A binder for this site on caspase b-like isoform X2 from Osmeridae faces a mixed chemical problem. The surface, mostly helical with some loop, sets exposed hydrophobic side chains beside both acidic and basic ones, so covering the nonpolar groups also means accommodating charges of either sign.

Target sequence: MATFKLLKILEGLELKELKEFQWHLCQGADSFEAIPRGRMERLDRQDTVDLMVRKWPENAKAVTLEILRKMDQNGLAERLVVQSRA

The starting binder is a 124-residue nanobody (VHH): EVQLVESGGGLVQPGGSLRLSCAASGRTSGVSYMGWYRQAPGKGRELVAGIFIRRRDIGYADSVKGRFTISRDNAKNTLYLQMNSLRPEDTAVYYCAFKISREAVPPGEPSLYWGQGTLVTVSS

Predicted structure:
């Protein structure tokens, strides 16, 4: 449910954009703790979603949305917001 | 290390049904995700349905929800996609994918495996 929806969002990122997304996960923010770079190395989209949902069971969507907005991925961010009403 | 073979594709009329199978062989311990994807002519590959094993999370693309059912056997070596109420827009090559947890795979080895695809054609 939540995991599948996040995977669909990450499928919308090109490989370079996925790496940028992962870089933001490694930087962290005031709203979420950084993920160590060693854990992020060599992760694909499925690994990345699984990691986020395990680390933030209730907040993975919010973290994803914040990163997408930082990356100016407004189309994917809007798609993620719309998914939350269903 | 893992080989996936899809079967069950074919030509079917609108409204018909097909059941796809994906048989896995090789090292199948540590599977964390199984999914069905499809690629229509001239389009990119899209995610159709998926199972995240640890979380027991199953999801479907909106275009197939209520018509398609993903399942697997208890041995976890075979993935299925039951496709009902088929429409012409479901015509595509269907691929299965198995993901082995990154932790269970040595560095340098792939952890995401794909089948070669099975063609589904929905046409009068």
């Amino acid at each position: 449910m939540a995991t599948f929806k996040l995977l669909k969002i990450l499928e919308g990122l090109e490989l370079k954009e996925l790496k940028e997304f992962q870089w933001h996960l490694c930087q962290g923010a005031d709203s979420f703790e950084a993920i160590p770079r060693g854990r992020m190395e060599r992760l694909d989209r499925q690994d990345t979603v699984d990691l986020m949902v395990r680390k933030w069971p209730e907040n993975a969507k919010a973290v994803t949305l914040e990163i997408l907005r930082k990356m100016d991925q407004n189309g994917l961010a809007e798609r993620l917001v719309v998914q939350s009403r269903a | 290390e893992v080989q996936l073979v899809e079967s069950g594709g074919g030509l079917v009329q609108p409204g018909g049904s097909l059941r796809l199978s994906c048989a896995a062989s090789g090292r199948t311990s540590g599977v964390s995700y199984m999914g069905w994807y499809r690629q229509a002519p001239g389009k990119g590959r899209e995610l159709v349905a998926g199972i995240f094993i640890r979380r027991r999370d199953i999801g479907y693309a909106d275009s197939v929800k209520g018509r398609f059912t993903i399942s697997r056997d208890n041995a976890k070596n075979t993935l299925y996609l039951q496709m009902n109420s088929l429409r012409p827009e479901d015509t595509a090559v269907y691929y299965c994918a198995f993901k082995i947890s990154r932790e269970a795979v040595p560095p340098g080895e792939p952890s995401l495996y794909w089948g070669q695809g099975t063609l589904v054609t929905v046409s009068s």

All structures and binding effects described here are computed estimates that await experimental testing. Residues are numbered sequentially along each chain, without an antibody numbering scheme. Every change is made in the nanobody, and each round is compared with the parent sequence, the best design up to that point.

## Round 1

R54W and D57N in CDR2, with K99Y in CDR3, give a much poorer predicted binder that has no reliable pose. In the parent, binder Lys99 forms salt bridges with target Asp44 and Asp47, Asp57 hydrogen-bonds to target Met1, Ala2 and Thr3, and binder Arg54 lies near the like-charged target Arg54. Losing the salt bridges is a plausible cost, but the changes cannot be separated.

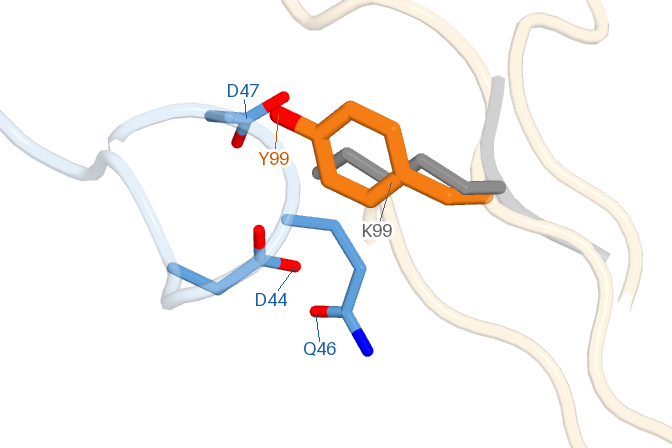
K99Y overlaid on the parent pose near target Asp44, Gln46 and Asp47, with the old side chain gray, the new one orange and target residues blue. Here and below, any dashes link polar atoms that lie close in one sampled model; some don't hold up in repeat predictions, and the text doesn't count them.

## Round 2

With D57G, K99D and R102Y, predicted affinity decreases sharply and the binding mode is uncertain. Binder Asp99 would bring a negative charge to target Asp44 and Asp47, which probably repel it. The variant also removes the Asp57 side chain and replaces CDR3 Arg102, which touched target Leu43 near the like-charged Arg42, so other causes are possible.

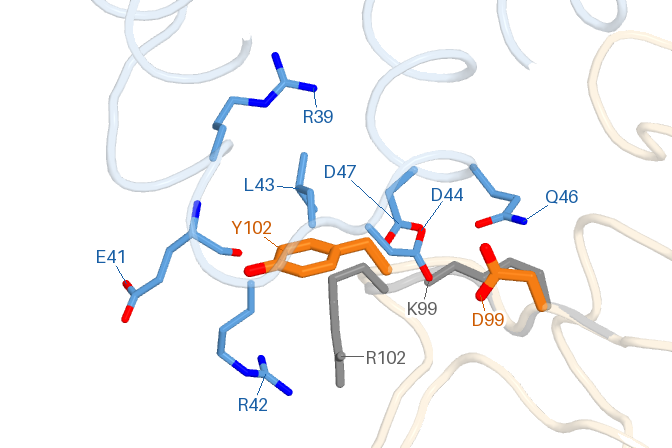
R102Y and K99D overlaid on the parent pose near target Arg42, Leu43, Asp44 and Asp47.

## Round 3

G50A, in CDR2, is predicted to be about neutral. Binder Gly50 only grazes target Phe4, whereas the alanine methyl group rests against it, and binder Leu47 gains a backbone hydrogen bond to target Lys8. Meanwhile binder Asp57 loses its contacts with target Thr3, which may cancel these gains. The parent is kept.

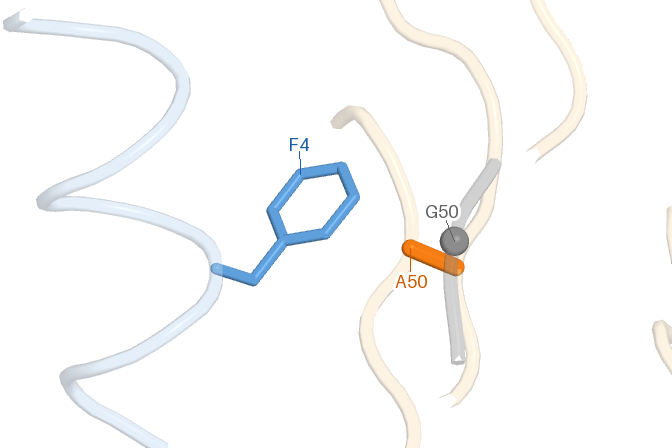
G50A beside target Phe4.

## Round 4

R55L, also in CDR2, yields a better predicted binder. Binder Arg55 touched target Val53, while leucine contacts Thr3, Val53 and Arg54. A branched, uncharged side chain probably suits the nonpolar parts of these residues, and it removes a positive charge near target Arg54. Binder Arg102 also gains a backbone hydrogen bond to target Asp47. R55L enters the parent sequence.

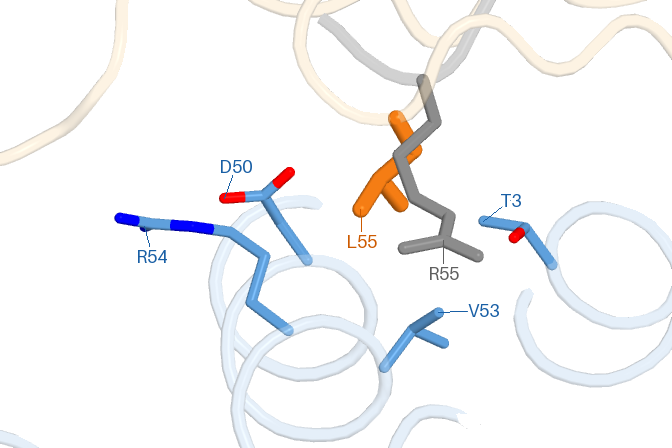
R55L among target Thr3, Asp50, Val53 and Arg54.

## Round 5

K99T is predicted to be strongly deleterious, and no dependable complex emerges. Binder Lys99 lies along target Asp44, Gln46 and Asp47 and pairs with both carboxylates. Threonine is short and neutral, so it can supply neither the reach nor the charge. This isolated change suggests that losing lysine could also suffice to explain rounds 1 and 2.

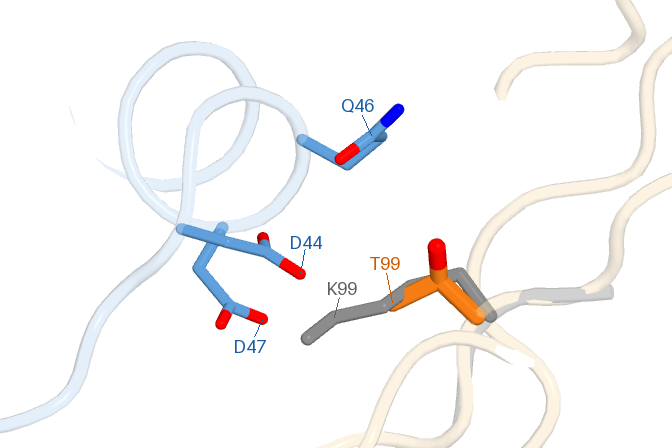
K99T overlaid on the parent pose near target Asp44, Gln46 and Asp47.

## Round 6

The combination of F52W, L55Q and R102N scores far below the parent, with its placement unresolved. CDR2 Phe52 normally sits against target Thr3, Phe4 and Leu7, where tryptophan may be too large. Glutamine makes binder position 55 polar, and asparagine shortens the side chain that reached target Arg42 and Leu43. Any of these could contribute.

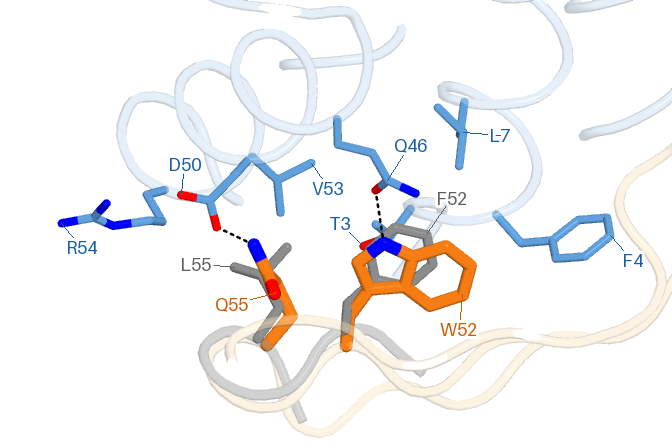
L55Q and F52W near target Thr3, Phe4, Leu7, Val53 and Arg54.

## Round 7

F52S alone is predicted to bind much more weakly, without a trustworthy pose. The binder's phenyl ring covers the largely hydrophobic patch of target Thr3, Phe4 and Leu7. A small, polar serine cannot fill that space, which suggests that the ring is a central support of the interface.

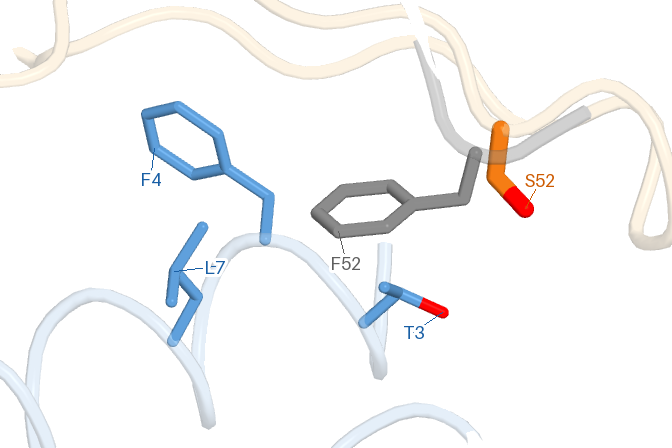
F52S near target Thr3, Phe4 and Leu7.

## Round 8

After G59I in CDR2, predicted affinity decreases steeply and the nanobody cannot be placed with confidence. Binder Gly59 makes only glancing contact with target Phe4. That might look like room for a hydrophobic group, but isoleucine may crowd the target helix or disturb a backbone conformation that glycine permits.

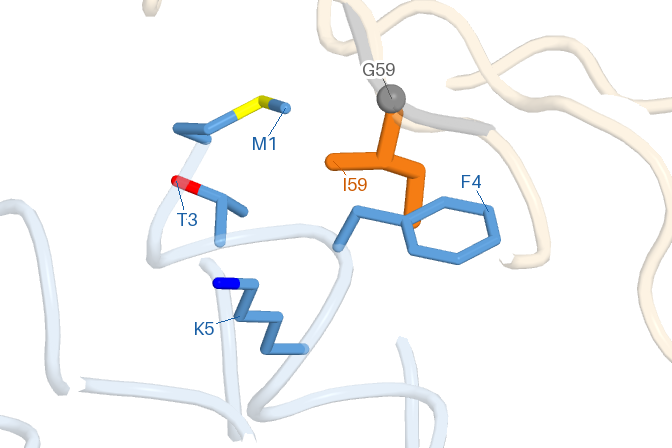
G59I overlaid on the parent pose near target Met1, Thr3, Phe4 and Lys5.

## Round 9

G50A, now in the Leu55 background, scores above the parent. Binder Ala50 again turns a marginal contact with target Phe4 into close packing, and framework Tyr37 gains contact with target Glu11. Unlike in round 3, no Asp57 contacts are lost, which may let the benefit of the methyl group show. G50A is carried forward.

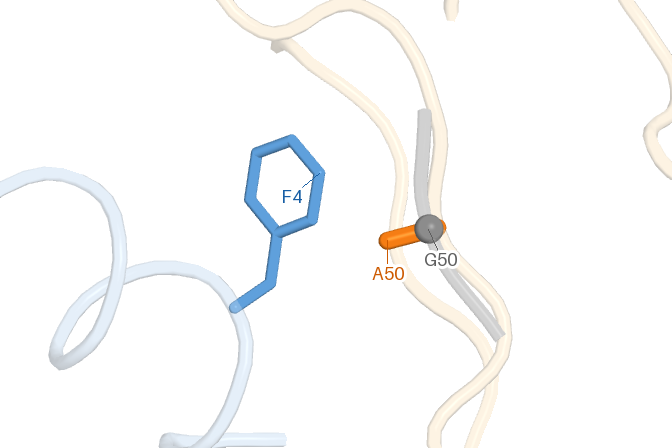
G50A next to target Phe4.

## Round 10

Together, F52D, G59H and P107L make a far poorer predicted binder with no settled orientation. Binder Asp52 would put a charge against target Phe4 and Leu7, and His59 adds bulk where glycine lay beside Phe4. Both fit earlier results at these positions. The effect of replacing CDR3 Pro107, which only brushes target Arg42, is unknown.

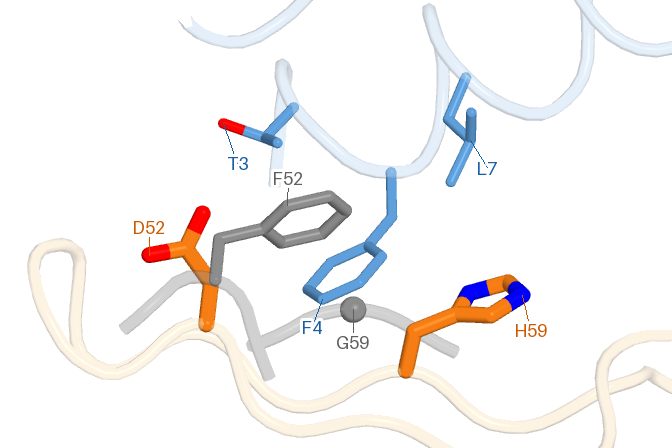
F52D and G59H near target Thr3, Phe4 and Leu7.

## Round 11

R54Q is predicted to be deleterious. In the current parent, binder Arg54 lies near target Arg54 but also forms a salt bridge with target Asp50. Glutamine relieves the like-charge pairing and hydrogen-bonds to target Arg54, yet gives up the bridge. The attraction to Asp50 appears to be worth more than the exchange offers.

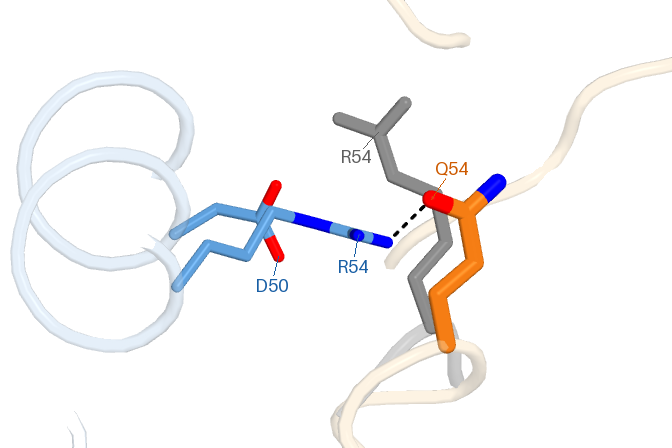
R54Q beside target Asp50 and Arg54.

## Round 12

A variant carrying F52E, S101T and L112E scores well below the parent, a large drop that leaves the pose undetermined. Glutamates replace binder Phe52, on the target's hydrophobic patch, and CDR3 Leu112, against target Gln46. Burying either charge is probably costly. Binder Ser101 has little contact with target Asp47, and the effect of threonine there is not isolated.

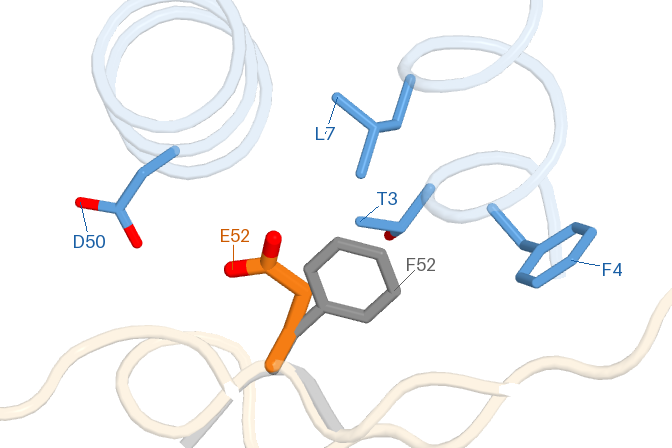
F52E overlaid on the parent pose near target Thr3, Phe4, Leu7 and Asp50.

## Round 13

With R102L, the nanobody is predicted to bind more weakly. Leucine keeps the contacts with target Arg42 and Leu43 and touches Asp47, but the backbone hydrogen bond to Asp47 disappears. Arginine may hold CDR3 in a better position for that bond, and its charge may suit the neighboring acidic residues despite target Arg42.

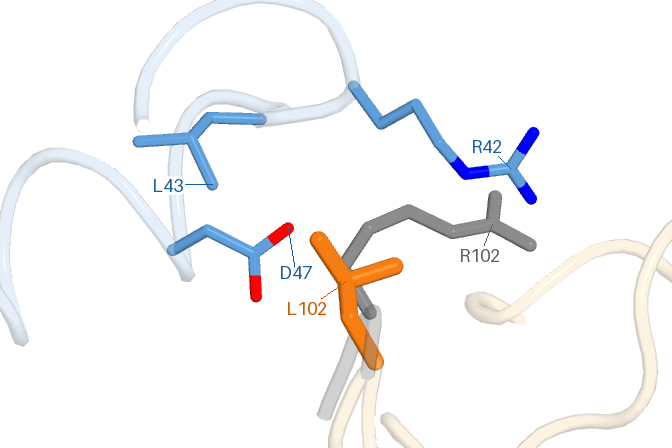
R102L against target Arg42, Leu43 and Asp47.

## Round 14

D57H leaves predicted affinity essentially unchanged. Binder Asp57 hydrogen-bonds to target Thr3, whereas histidine simply leans against it. The trade suggests that this hydrogen bond is replaceable, perhaps because water competes for it. The parent retains Asp57.

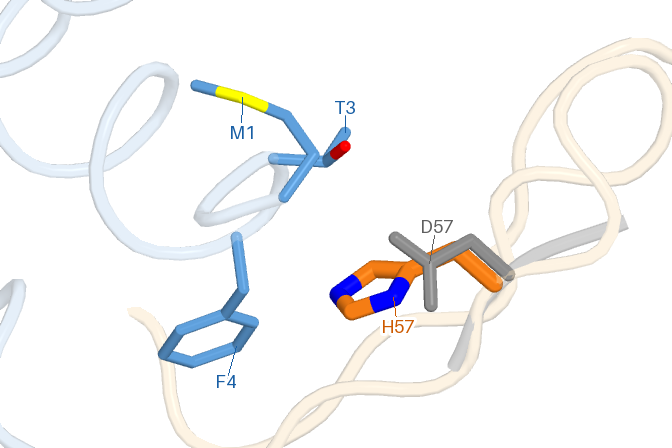
D57H near target Met1, Thr3 and Phe4.

## Round 15

Y33M in CDR1, with I100L and S101P in CDR3, is predicted to be beneficial. Binder Met33 keeps the tyrosine's contact with target Gln46 but not that with Leu7. Leu100 newly skims target Asp47, and Pro101 touches it as lightly as serine did. Framework Glu46 gains a salt bridge and Leu47 a backbone hydrogen bond, both with target Lys8, while binder Lys99 loses packing against Asp44 but keeps its salt bridges.

The local contacts do not explain the gain. Proline may stiffen CDR3, or the nanobody may settle differently, but no single change can be credited. All three join the parent sequence.

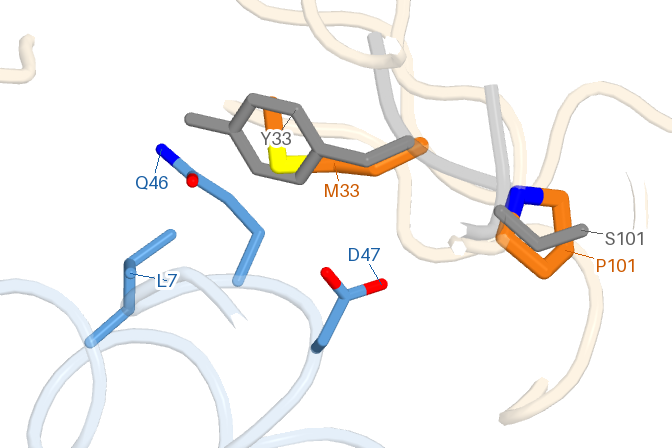
Y33M and S101P near target Leu7, Gln46 and Asp47.

## Round 16

F52S, R102H and P107S together cause a large decrease in predicted affinity. Binder Ser52 retains contact with target Thr3 but loses Phe4 and Leu7. His102 still meets target Arg42 and Leu43 without the backbone hydrogen bond to Asp47, and Ser107, like proline, remains peripheral. The framework bonds to target Lys8 and the Leu55 contact with Thr3 also vanish, although binder Asp57 now touches target Met1. Given round 7, F52S is a likely contributor.

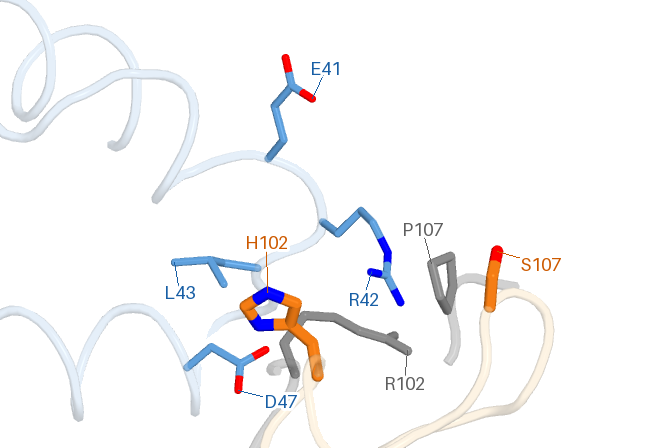
R102H and P107S near target Glu41, Arg42, Leu43 and Asp47.

## Round 17

G59Y produces a much poorer predicted binder, for which no convincing pose is found. An aromatic ring might be expected to pair with target Phe4, which binder Gly59 scarcely contacts. Tyrosine instead fares like isoleucine, consistent with a lack of space or a backbone need for glycine.

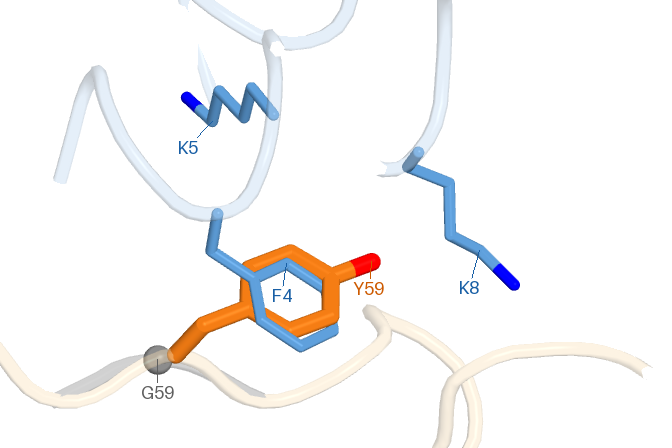
G59Y overlaid on the parent pose near target Phe4, Lys5 and Lys8.

## Round 18

The set M33Q, R54E and L112P is predicted to bind far more weakly. Binder Gln33 adds a hydrogen bond to the target Gln46 backbone, and Pro112 preserves contact with Gln46. Glu54 forms a salt bridge with target Arg54 in place of the one with Asp50, whose charge it now shares.

Elsewhere, binder Asp57 gains contact with target Met1, but Glu46 loses target Lys8, Leu55 loses Arg54, and Arg102 loses Leu43. The new polar bonds apparently do not compensate, and proline may also distort CDR3.

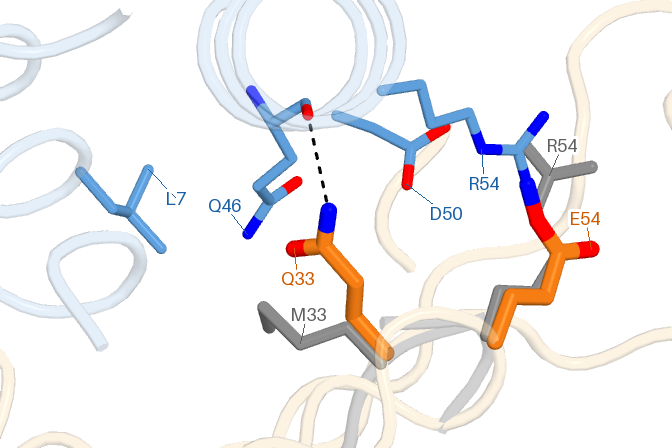
M33Q and R54E near target Leu7, Gln46, Asp50 and Arg54.

## Round 19

D57V, K99Y and S111R are jointly predicted to be highly deleterious, and the complex is poorly defined. Valine cannot make the side-chain hydrogen bond to target Thr3, and tyrosine cannot form salt bridges with target Asp44 and Asp47. CDR3 Ser111 lies at the fringe of those aspartates, but arginine there does not rescue the variant. Loss of binder Lys99 is the likeliest cause, given round 5.

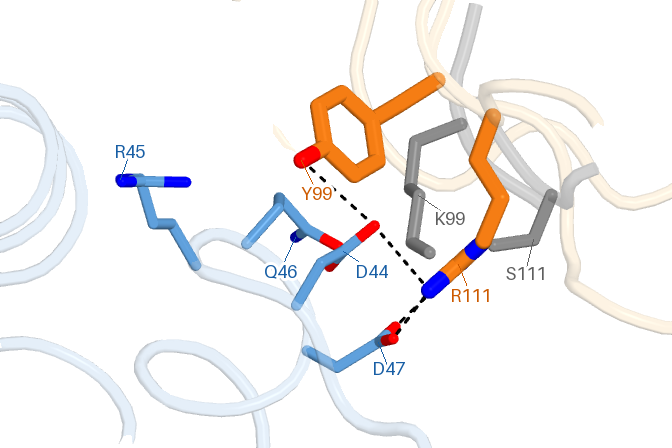
K99Y and S111R near target Asp44, Arg45, Gln46 and Asp47.

## Best design and preferences of the site

The best design comes from round 15 and carries Y33M, G50A, R55L, I100L and S101P. It is a far better predicted binder than the starting nanobody, and its interface is modelled with confidence.

Final sequence: EVQLVESGGGLVQPGGSLRLSCAASGRTSGVSMMGWYRQAPGKGRELVAAIFIRLRDIGYADSVKGRFTISRDNAKNTLYLQMNSLRPEDTAVYYCAFKLPREAVPPGEPSLYWGQGTLVTVSS

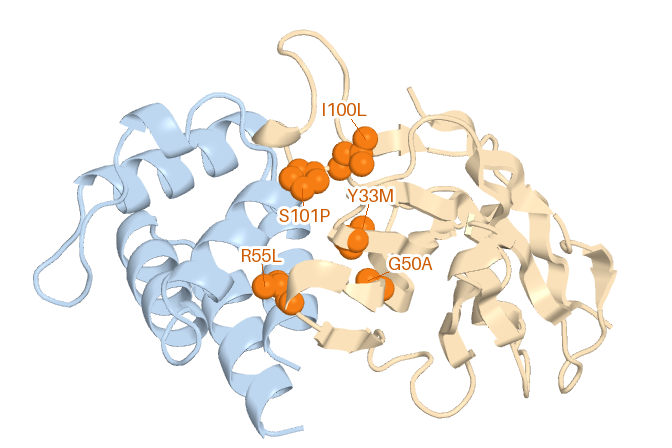
The final complex, with the target pale blue, the binder pale orange and side chains that differ from the start as orange spheres.

The predictions favor close nonpolar coverage of target Thr3, Phe4 and Leu7, centered on binder Phe52 and supported by Leu47, Ala61 and a small alanine at position 50. Leucine at binder position 55 extends this surface to target Val53 and Arg54, while position 59 fares best as glycine.

For the target's acidic residues, the predictions favor long, positive side chains: binder Lys99 for Asp44 and Asp47, and Arg54 for Asp50. Binder Arg102 is preferred to leucine beside target Arg42 and Leu43, where it keeps a backbone hydrogen bond to Asp47. Binder Met33 and Leu112 flank target Gln46, framework Tyr37 hydrogen-bonds to Glu11 and Gln46, and framework Glu46 pairs with Lys8. Position 57 accepts aspartate or histidine.

The predictions argue against replacing Lys99, putting small polar or charged residues at position 52, adding bulk at position 59, or removing an arginine merely because it lies near another one on the target.